Tuning an antibody against a bacterial MoaD/ThiS family protein

The target, a bacterial MoaD/ThiS family protein or one domain of it: MLTVRLTPHLKRFFPVPDEVQVDATTLPEMVQRLDDLWPGLGFYVVDERGALRENVAIWVDGTRLLDRSRFGEPVRDGAVVHVMQALSGG

The starting antibody Fv: VH: EVQLVESGGGLIQPGGSLRLSCAASGLTLRYFVISWVRQAPGKGLEWVSVLYIAGNTYYAGSVKGRFTISRDNSKNTLYLQMNSLRAEDTAVYYCARIMLFGEMDVWGQGTTVTVSS VL: DIQMTQSPSSLSASVGDRVTITCRASQSVGIYLNWYQQKPGKAPKLLIYAVDFLQSGVPSRFSGSGSGTDFTLTISSLQPEDFATYYCQQDYDLEPITFGPGTKVDIK

Predicted starting complex, target first:
């Protein structure tokens, strides 16, 4: 069970809460659970090939996922995942 | 490969009607915000209409009440029904996918509508 | 409605020149400011989104900057394939979406 915190920019398109719990053991599975709840949301996180979109940043328990090849690796049960935009202000 | 292809343009007299189609491949239209954008000859880009994932629709003031955006999920196709056409509706019409920051990252090649007596 | 202006409306430049195009919104658009390139007879192509994020496949000589109401597209060293018309676009309020009037970049 993961605790997922979503960027407020998703609220432009989907009626998402600030936080949701999903039954997932990997980040791609987490994205699928989010898409099950809000159809179409997953495609704003991953592209058509299932790769994490370049403008999406993911944090797992306070550590940013920097190596995107690790997107498919297992995540500990009870982890807190932040799905944010990777944009810089400056 | 993600692709949008417009069709249904042509020559029509003022007051007439046309229905434009935007066929999608490599993406499922109902999961995305999709827009129509037009460009009159020698002019800039003008937003026309948008269809949101939840089904709500919005229109530019210049087309409101005359144009209707819709989607057929079984055909993976977006439509623009254009009624009461005017000479100023003459343009190339594009469909485009809108992403989270309003950016249009995928465009069709366009279909030309000419409204002339 | 949020009105968008661009400056200059057109310019002539040589290959290798640094080119700067500005876009001004009638009110703050936050980060909802995007840039497109369009060549004659072609659909627009997304270059930069959310002010300064480079779209995949776009050369690194393109960059964006700005905030609030004032935004800039920069081409650090103009290439022959960069002669085109450039548009800014906002979507701060979900409607209406508006585009700038365009800036045409021609060969000198």
């Amino acid at each position: 069970m993961l605790t997922v915190r979503l960027t407020p920019h998703l609220k432009r398109f989907f009626p998402v809460p600030d936080e949701v719990q999903v039954d997932a053991t990997t980040l791609p599975e987490m994205v699928q659970r989010l898409d099950d709840l809000w159809p179409g949301l997953g495609f704003y996180v991953v592209d058509e090939r299932g790769a994490l979109r370049e403008n999406v940043a993911i944090w797992v328990d306070g550590t940013r996922l920097l190596d995107r090849s690790r997107f498919g690796e297992p995540v500990r049960d009870g982890a807190v995942v932040h799905v944010m935009q990777a944009l810089s202000g400056g | 490969e993600v692709q949008l292809v417009e069709s249904g343009g042509g020559l029509i007299q003022p007051g007439g009607s046309l229905r434009l189609s935007c066929a999608a491949s490599g993406l499922t239209l109902r999961y995305f915000v999709i827009s129509w954008v037009r460009q009159a000859p020698g002019k800039g880009l003008e937003w026309v209409s948008v269809l949101y994932i939840a089904g709500n629709t919005y229109y530019a003031g210049s087309v409101k009440g005359r144009f209707t955006i819709s989607r057929d999920n079984s055909k993976n196709t977006l439509y623009l029904q254009m009624n009461s056409l005017r000479a100023e509706d003459t343009a190339v019409y594009y469909c485009a996918r809108i992403m989270l920051f309003g950016e249009m990252d995928v465009w069709g090649q366009g279909t030309t509508v000419t409204v002339s007596s | 409605d949020i009105q968008m202006t661009q400056s200059p409306s057109s310019l002539s430049a040589s290959v290798g020149d640094r080119v700067t195009i500005t876009c001004r919104a009638s009110q703050s658009v936050g980060i909802y400011l995007n840039w497109y390139q369009q060549k004659p007879g072609k659909a627009p192509k997304l270059l930069i989104y959310a002010v300064d994020f480079l779209q995949s496949g776009v050369p690194s000589r393109f960059s964006g900057s700005g905030s609030g109401t004032d935004f800039t597209l920069t081409i650090s060293s103009l290439q022959p394939e960069d002669f085109a018309t450039y548009y800014c676009q906002q979507d701060y309020d979900l409607e209406p979406i508006t585009f700038g009037p365009g800036t045409k970049v021609d060969i000198k």

The site spans helical residues His9, Leu10, Arg12, Phe13, Phe43 and Tyr44, the strand residue Gln85, and loop residues including Pro39, Glu48, Arg53, Asn55 and Leu87. Antibody residues carry H: for the heavy chain or L: for the light chain, target residues have no prefix, and numbering runs sequentially along each chain. Every structure and outcome here is computed, and none comes from an experiment.

Q: Compared with the starting design, does L:p.Tyr32Trp improve predicted binding?

A: No, predicted binding declines. In CDR-L1, L:Tyr32 hydrogen-bonds to His9 and rests against Arg12. Tryptophan is bulkier and lacks the hydroxyl, either of which could spoil that fit, though the variant yields no reliable pose to inspect.

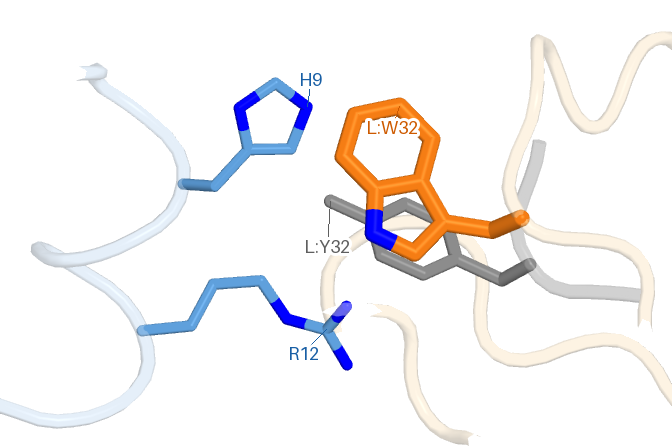
L:p.Tyr32Trp beside target His9 and Arg12, with the old side chain gray, the new one orange and target residues blue. These views use one predicted model apiece and draw its polar contacts as dashes; the text counts only contacts that most of the models share.

Q: Were the binder to carry H:p.Arg97Gly, how would it fare against the starting design?

A: Likely far worse. H:Arg97 in CDR-H3 forms a salt bridge with Glu48, despite sitting near the positive Arg53. Glycine gives up that bridge and loosens the backbone, which may be why the complex cannot be placed with confidence.

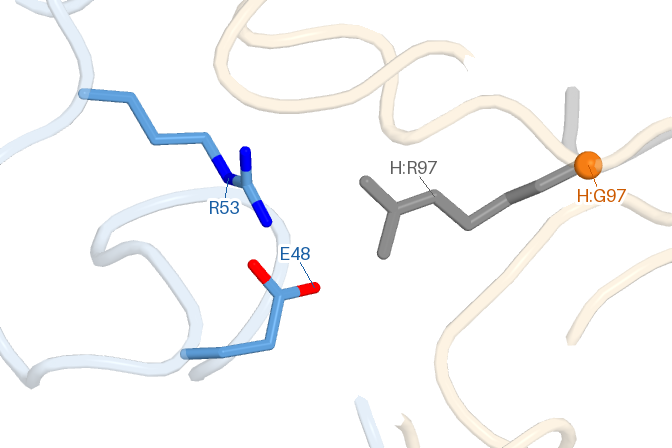
H:p.Arg97Gly laid onto the earlier pose, with target Glu48 and Arg53.

Q: Up, down or flat: what does H:p.Tyr31Leu + L:p.Phe53Gly do to predicted binding?

A: Up, and both changes carry forward. In CDR-H1, leucine covers Pro39, Gly40 and Phe43 as tyrosine did, while glycine in CDR-L2 gives up phenylalanine's contacts with Asn55 and Leu87. CDR-H3 picks up new ones: H:Phe101 touches Asn55, H:Glu103 hydrogen-bonds to it, and H:Ile98 makes a backbone hydrogen bond to Tyr44. Removing the light-chain ring may let that loop settle closer, but neither change can be credited alone.

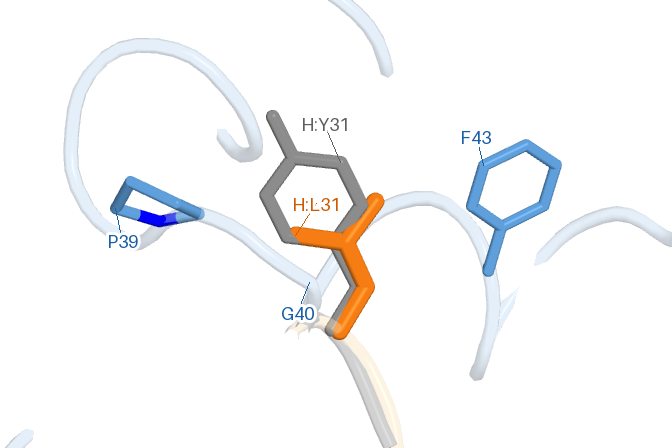
H:p.Tyr31Leu with target Pro39, Gly40 and Phe43.

Q: Does L:p.Leu94Asp improve on the best design so far?

A: No, predicted binding falls sharply. L:Leu94 in CDR-L3 has no stable target contact at this stage, and the variant has no dependable pose. An acid near Arg12 might seem attractive, but L:Asp91 already pairs with that arginine, and another negative charge may disturb the loop.

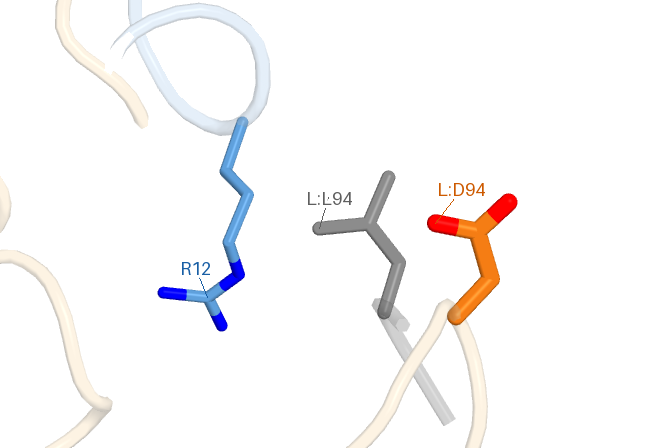
L:p.Leu94Asp laid onto the earlier pose, with target Arg12.

Q: How would a binder carrying H:p.Ile34Met fare against the best design so far?

A: Likely better, so the change stays. Neither side chain at this CDR-H1 position holds a target contact, and the variant loses the touches of H:Ile53 on Tyr44 and H:Phe101 on Asn55. The contacts do not explain the gain, although methionine could alter the packing beneath the loop.

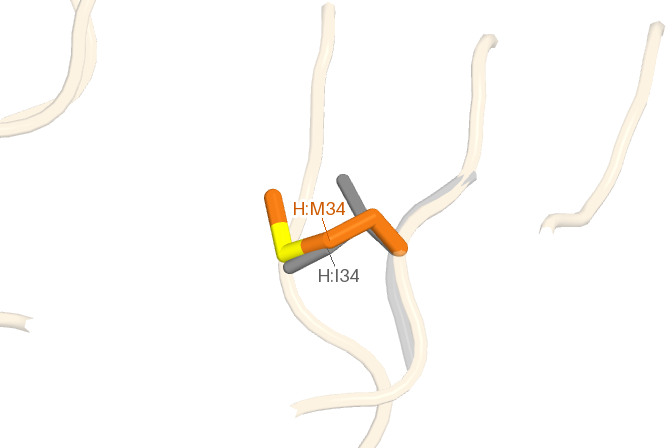
H:p.Ile34Met, with no target residue close enough to draw.

Q: Up, down or flat: where does H:p.Tyr52Phe + L:p.Asp52Leu take predicted binding?

A: Flat, and neither change is kept. In CDR-H2, phenylalanine meets Phe13 as tyrosine did. In CDR-L2, leucine trades the aspartate's backbone hydrogen bond to Ser88 for packing against Leu87 and Gly89. H:Phe101, L:Tyr49 and L:Ala50 also gather around Leu87, to no clear benefit.

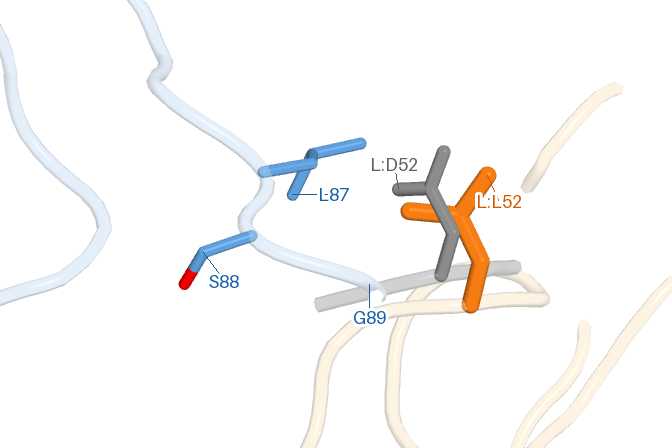
L:p.Asp52Leu with target Leu87, Ser88 and Gly89.

Q: Does L:p.Asp52Leu alone improve on the best design so far?

A: No, predicted binding is on a par, and the aspartate stays. Leucine lies against Leu87 and Ser88, with L:Tyr49 and L:Ala50 again reaching Leu87. The added nonpolar contact may simply offset the lost hydrogen bond. Taken with the previous variant, this suggests that the hydroxyl of H:Tyr52 matters little.

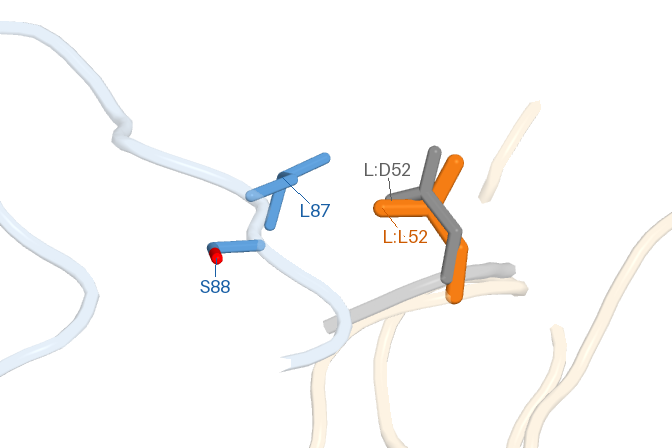
L:p.Asp52Leu with target Leu87 and Ser88.

Q: Were the binder to carry L:p.Gln55Glu, how would it compare with the best design so far?

A: Likely about level, so it is not adopted. This CDR-L2 position makes no lasting target contact as an amide or an acid, leaving the new charge without an evident target partner. H:Phe101 regains its touch on Asn55 with little effect.

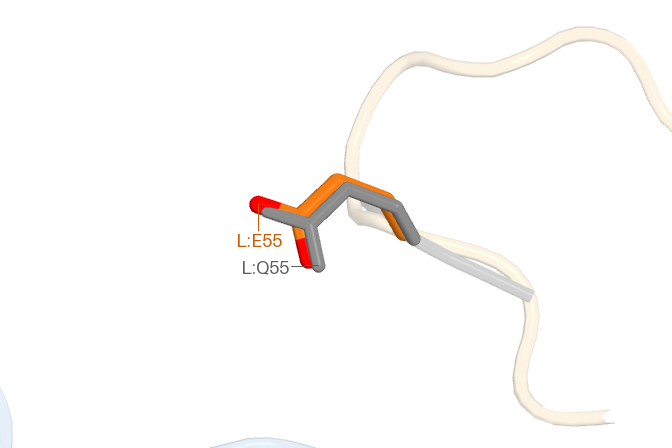
L:p.Gln55Glu, with no target residue within drawing range.

Q: Up, down or flat: how does H:p.Ile98Pro affect predicted binding?

A: Down. H:Ile98 in CDR-H3 makes a backbone hydrogen bond to Tyr44, whereas proline only grazes Tyr44 and Phe13. Nearby, H:Leu100 loses His9 and picks up Tyr44. Proline's rigid ring and missing amide hydrogen probably reshape a loop whose backbone is part of the interface.

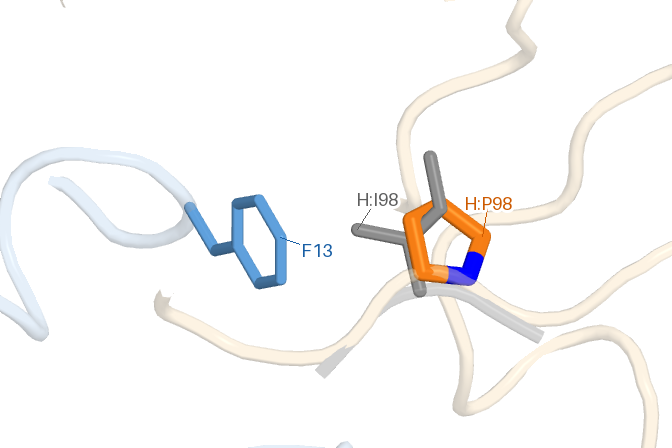
H:p.Ile98Pro with target Phe13.

Q: Is H:p.Met99Phe predicted to bind more tightly than the best design so far?

A: No, predicted binding is much weaker. H:Met99 in CDR-H3 nestles against Tyr44 and Arg53. A rigid ring may not fit where the flexible methionine does, though no trustworthy pose emerges to confirm a clash.

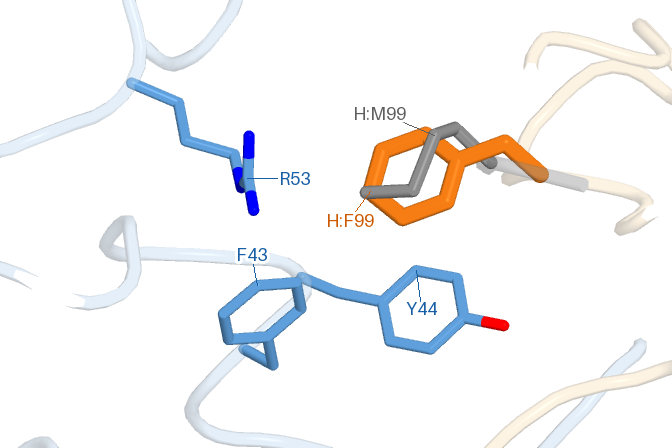
H:p.Met99Phe with target Phe43, Tyr44 and Arg53.

Q: How would H:p.Arg97Phe + H:p.Glu103Tyr fare against the best design so far?

A: Likely far worse, with the binding pose left uncertain. Aromatic rings replace the CDR-H3 residues that form the salt bridge to Glu48 and the hydrogen bond to Asn55. Their effects cannot be separated, but the result agrees with the glycine variant in suggesting that Glu48 needs its positive partner.

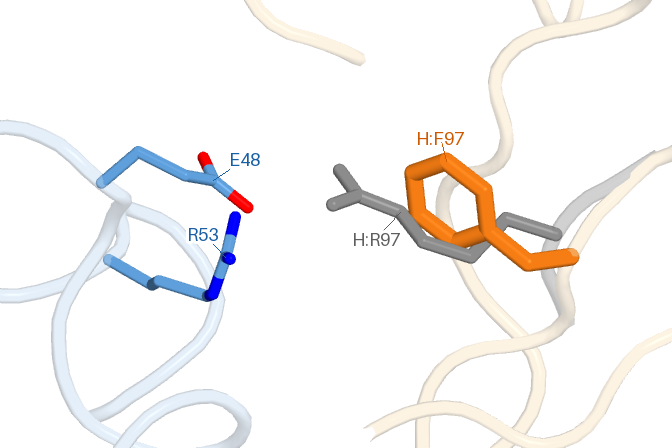
H:p.Arg97Phe laid onto the earlier pose, with target Glu48 and Arg53.

Q: Up, down or flat: what does H:p.Leu31Val do to predicted binding?

A: Down, by a wide margin. Valine keeps Gly40 and Phe43 but loses Pro39, which both leucine and tyrosine reach. Added touches from H:Ile53 on Tyr44 and L:Asp52 on Ser88 do not compensate. This CDR-H1 position seems to need a longer side chain, or one that does not branch next to the backbone.

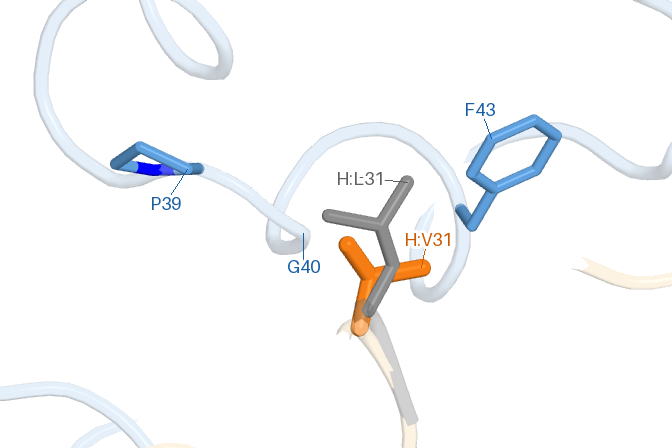
H:p.Leu31Val with target Pro39, Gly40 and Phe43.

Q: Does H:p.Met99Gly improve on the best design so far?

A: No, predicted binding drops steeply, and no convincing pose remains. Glycine removes the side chain lying against Tyr44 and Arg53. Since phenylalanine also fares badly, this spot appears to need filling with something slim and adaptable.

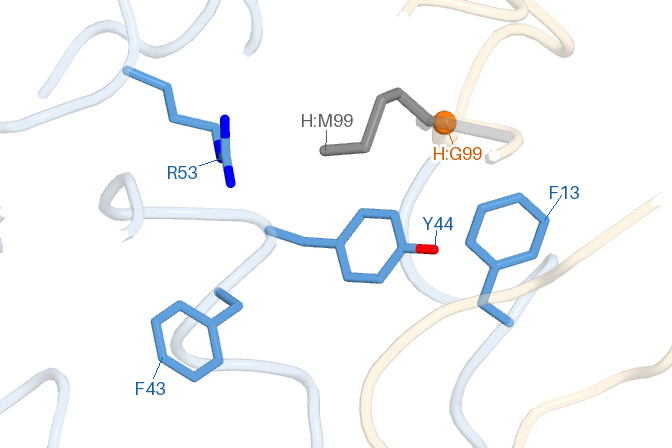
H:p.Met99Gly laid onto the earlier pose, with target Phe13, Phe43, Tyr44 and Arg53.

Q: Were the binder to carry L:p.Leu54Phe, how would it compare with the best design so far?

A: Likely on a par, so leucine stays. In CDR-L2, leucine just brushes Ser88, and phenylalanine just brushes Glu54. The position seems too peripheral for a larger ring to matter.

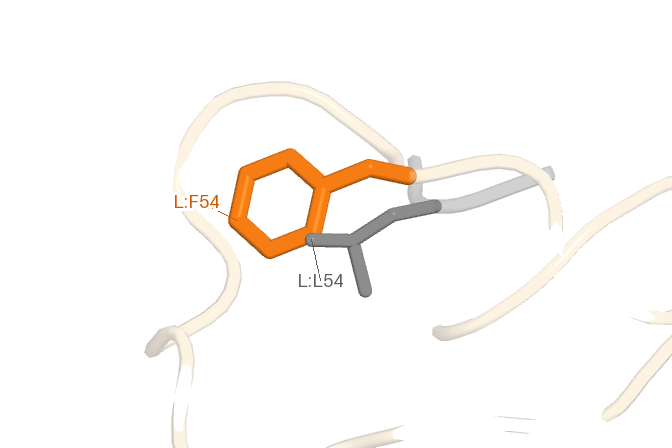
L:p.Leu54Phe, with no target residue near enough to show.

Q: Up, down or flat: how does L:p.Pro96Ala affect predicted binding?

A: Up, and the change is kept. Neither residue makes a steady target contact, but L:Leu94 now leans on Arg12 and the framework residue L:Tyr49 reaches Leu87. Removing proline's constraint may let CDR-L3 settle against Arg12.

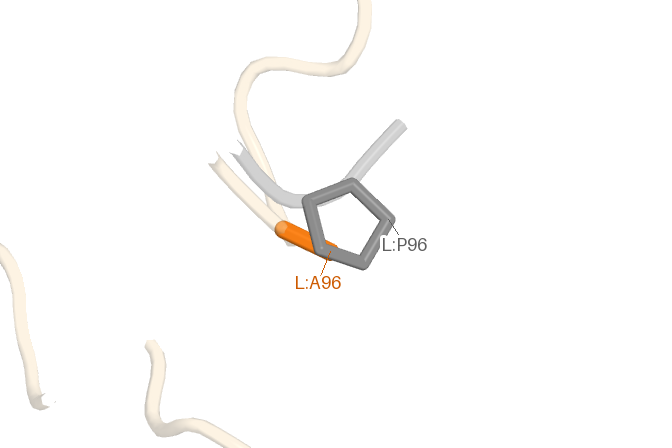
L:p.Pro96Ala, with no target residue close enough to draw.

Q: Does H:p.Val33Ile improve on the best design so far?

A: No, predicted binding declines greatly. Isoleucine preserves this CDR-H1 position's packing on Phe13 and backbone hydrogen bond to Tyr44, but H:Leu100 loses its backbone hydrogen bond to Arg12. The extra carbon may nudge CDR-H3, which also presses on Phe13, out of place.

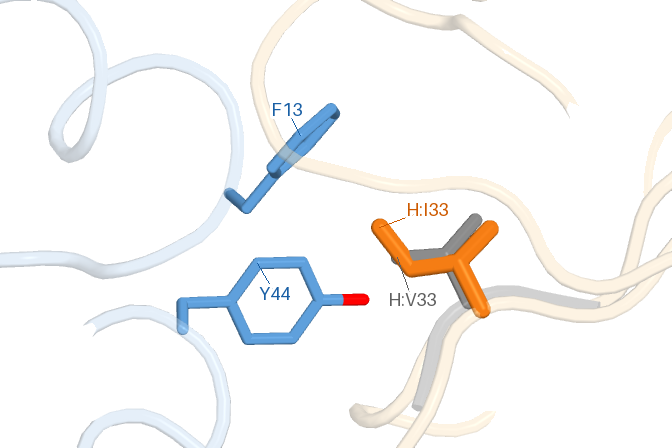
H:p.Val33Ile with target Phe13 and Tyr44.

The best design overall carries H:p.Tyr31Leu + H:p.Ile34Met + L:p.Phe53Gly + L:p.Pro96Ala. It is predicted to bind far better than the starting design, with a confidently modelled interface.

Its sequence: VH: EVQLVESGGGLIQPGGSLRLSCAASGLTLRLFVMSWVRQAPGKGLEWVSVLYIAGNTYYAGSVKGRFTISRDNSKNTLYLQMNSLRAEDTAVYYCARIMLFGEMDVWGQGTTVTVSS VL: DIQMTQSPSSLSASVGDRVTITCRASQSVGIYLNWYQQKPGKAPKLLIYAVDGLQSGVPSRFSGSGSGTDFTLTISSLQPEDFATYYCQQDYDLEAITFGPGTKVDIK

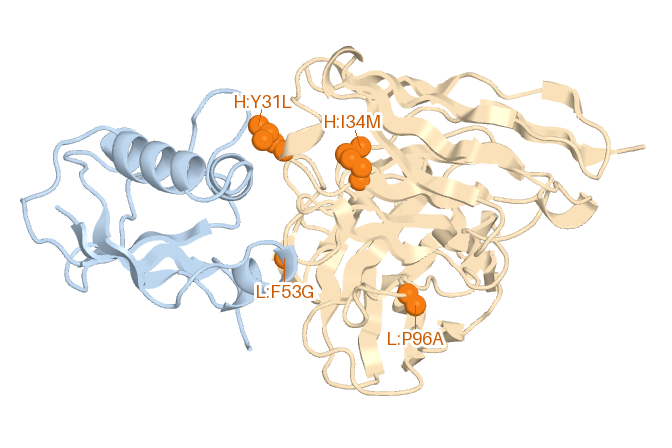
The final complex, with the target pale blue, the binder pale orange and side chains that differ from the start as orange spheres.

The predictions favor a closely fitted nonpolar center over the target's aromatic residues: a small valine at H:33 against Phe13, a flexible methionine at H:99 against Tyr44 and Arg53, and a side chain at H:31 long enough to span Pro39 to Phe43. H:Leu100 and H:Phe101 cover His9 and its surroundings, though neither is varied here. Around that center, the favored polar anchors are H:Arg97 for Glu48, L:Tyr32 for His9 and the unvaried L:Asp91 for Arg12, along with backbone hydrogen bonds to Tyr44 and Arg12.

The predictions also favor methionine at H:34 and alanine at L:96, both without direct contact, and glycine at L:53 in combination with leucine at H:31. Extra packing from L:52 brings no clear gain. They argue against added bulk at H:33, H:99 or L:32, shortening H:31 or H:99, proline at H:98, an acid at L:94, and giving up the salt bridge to Glu48.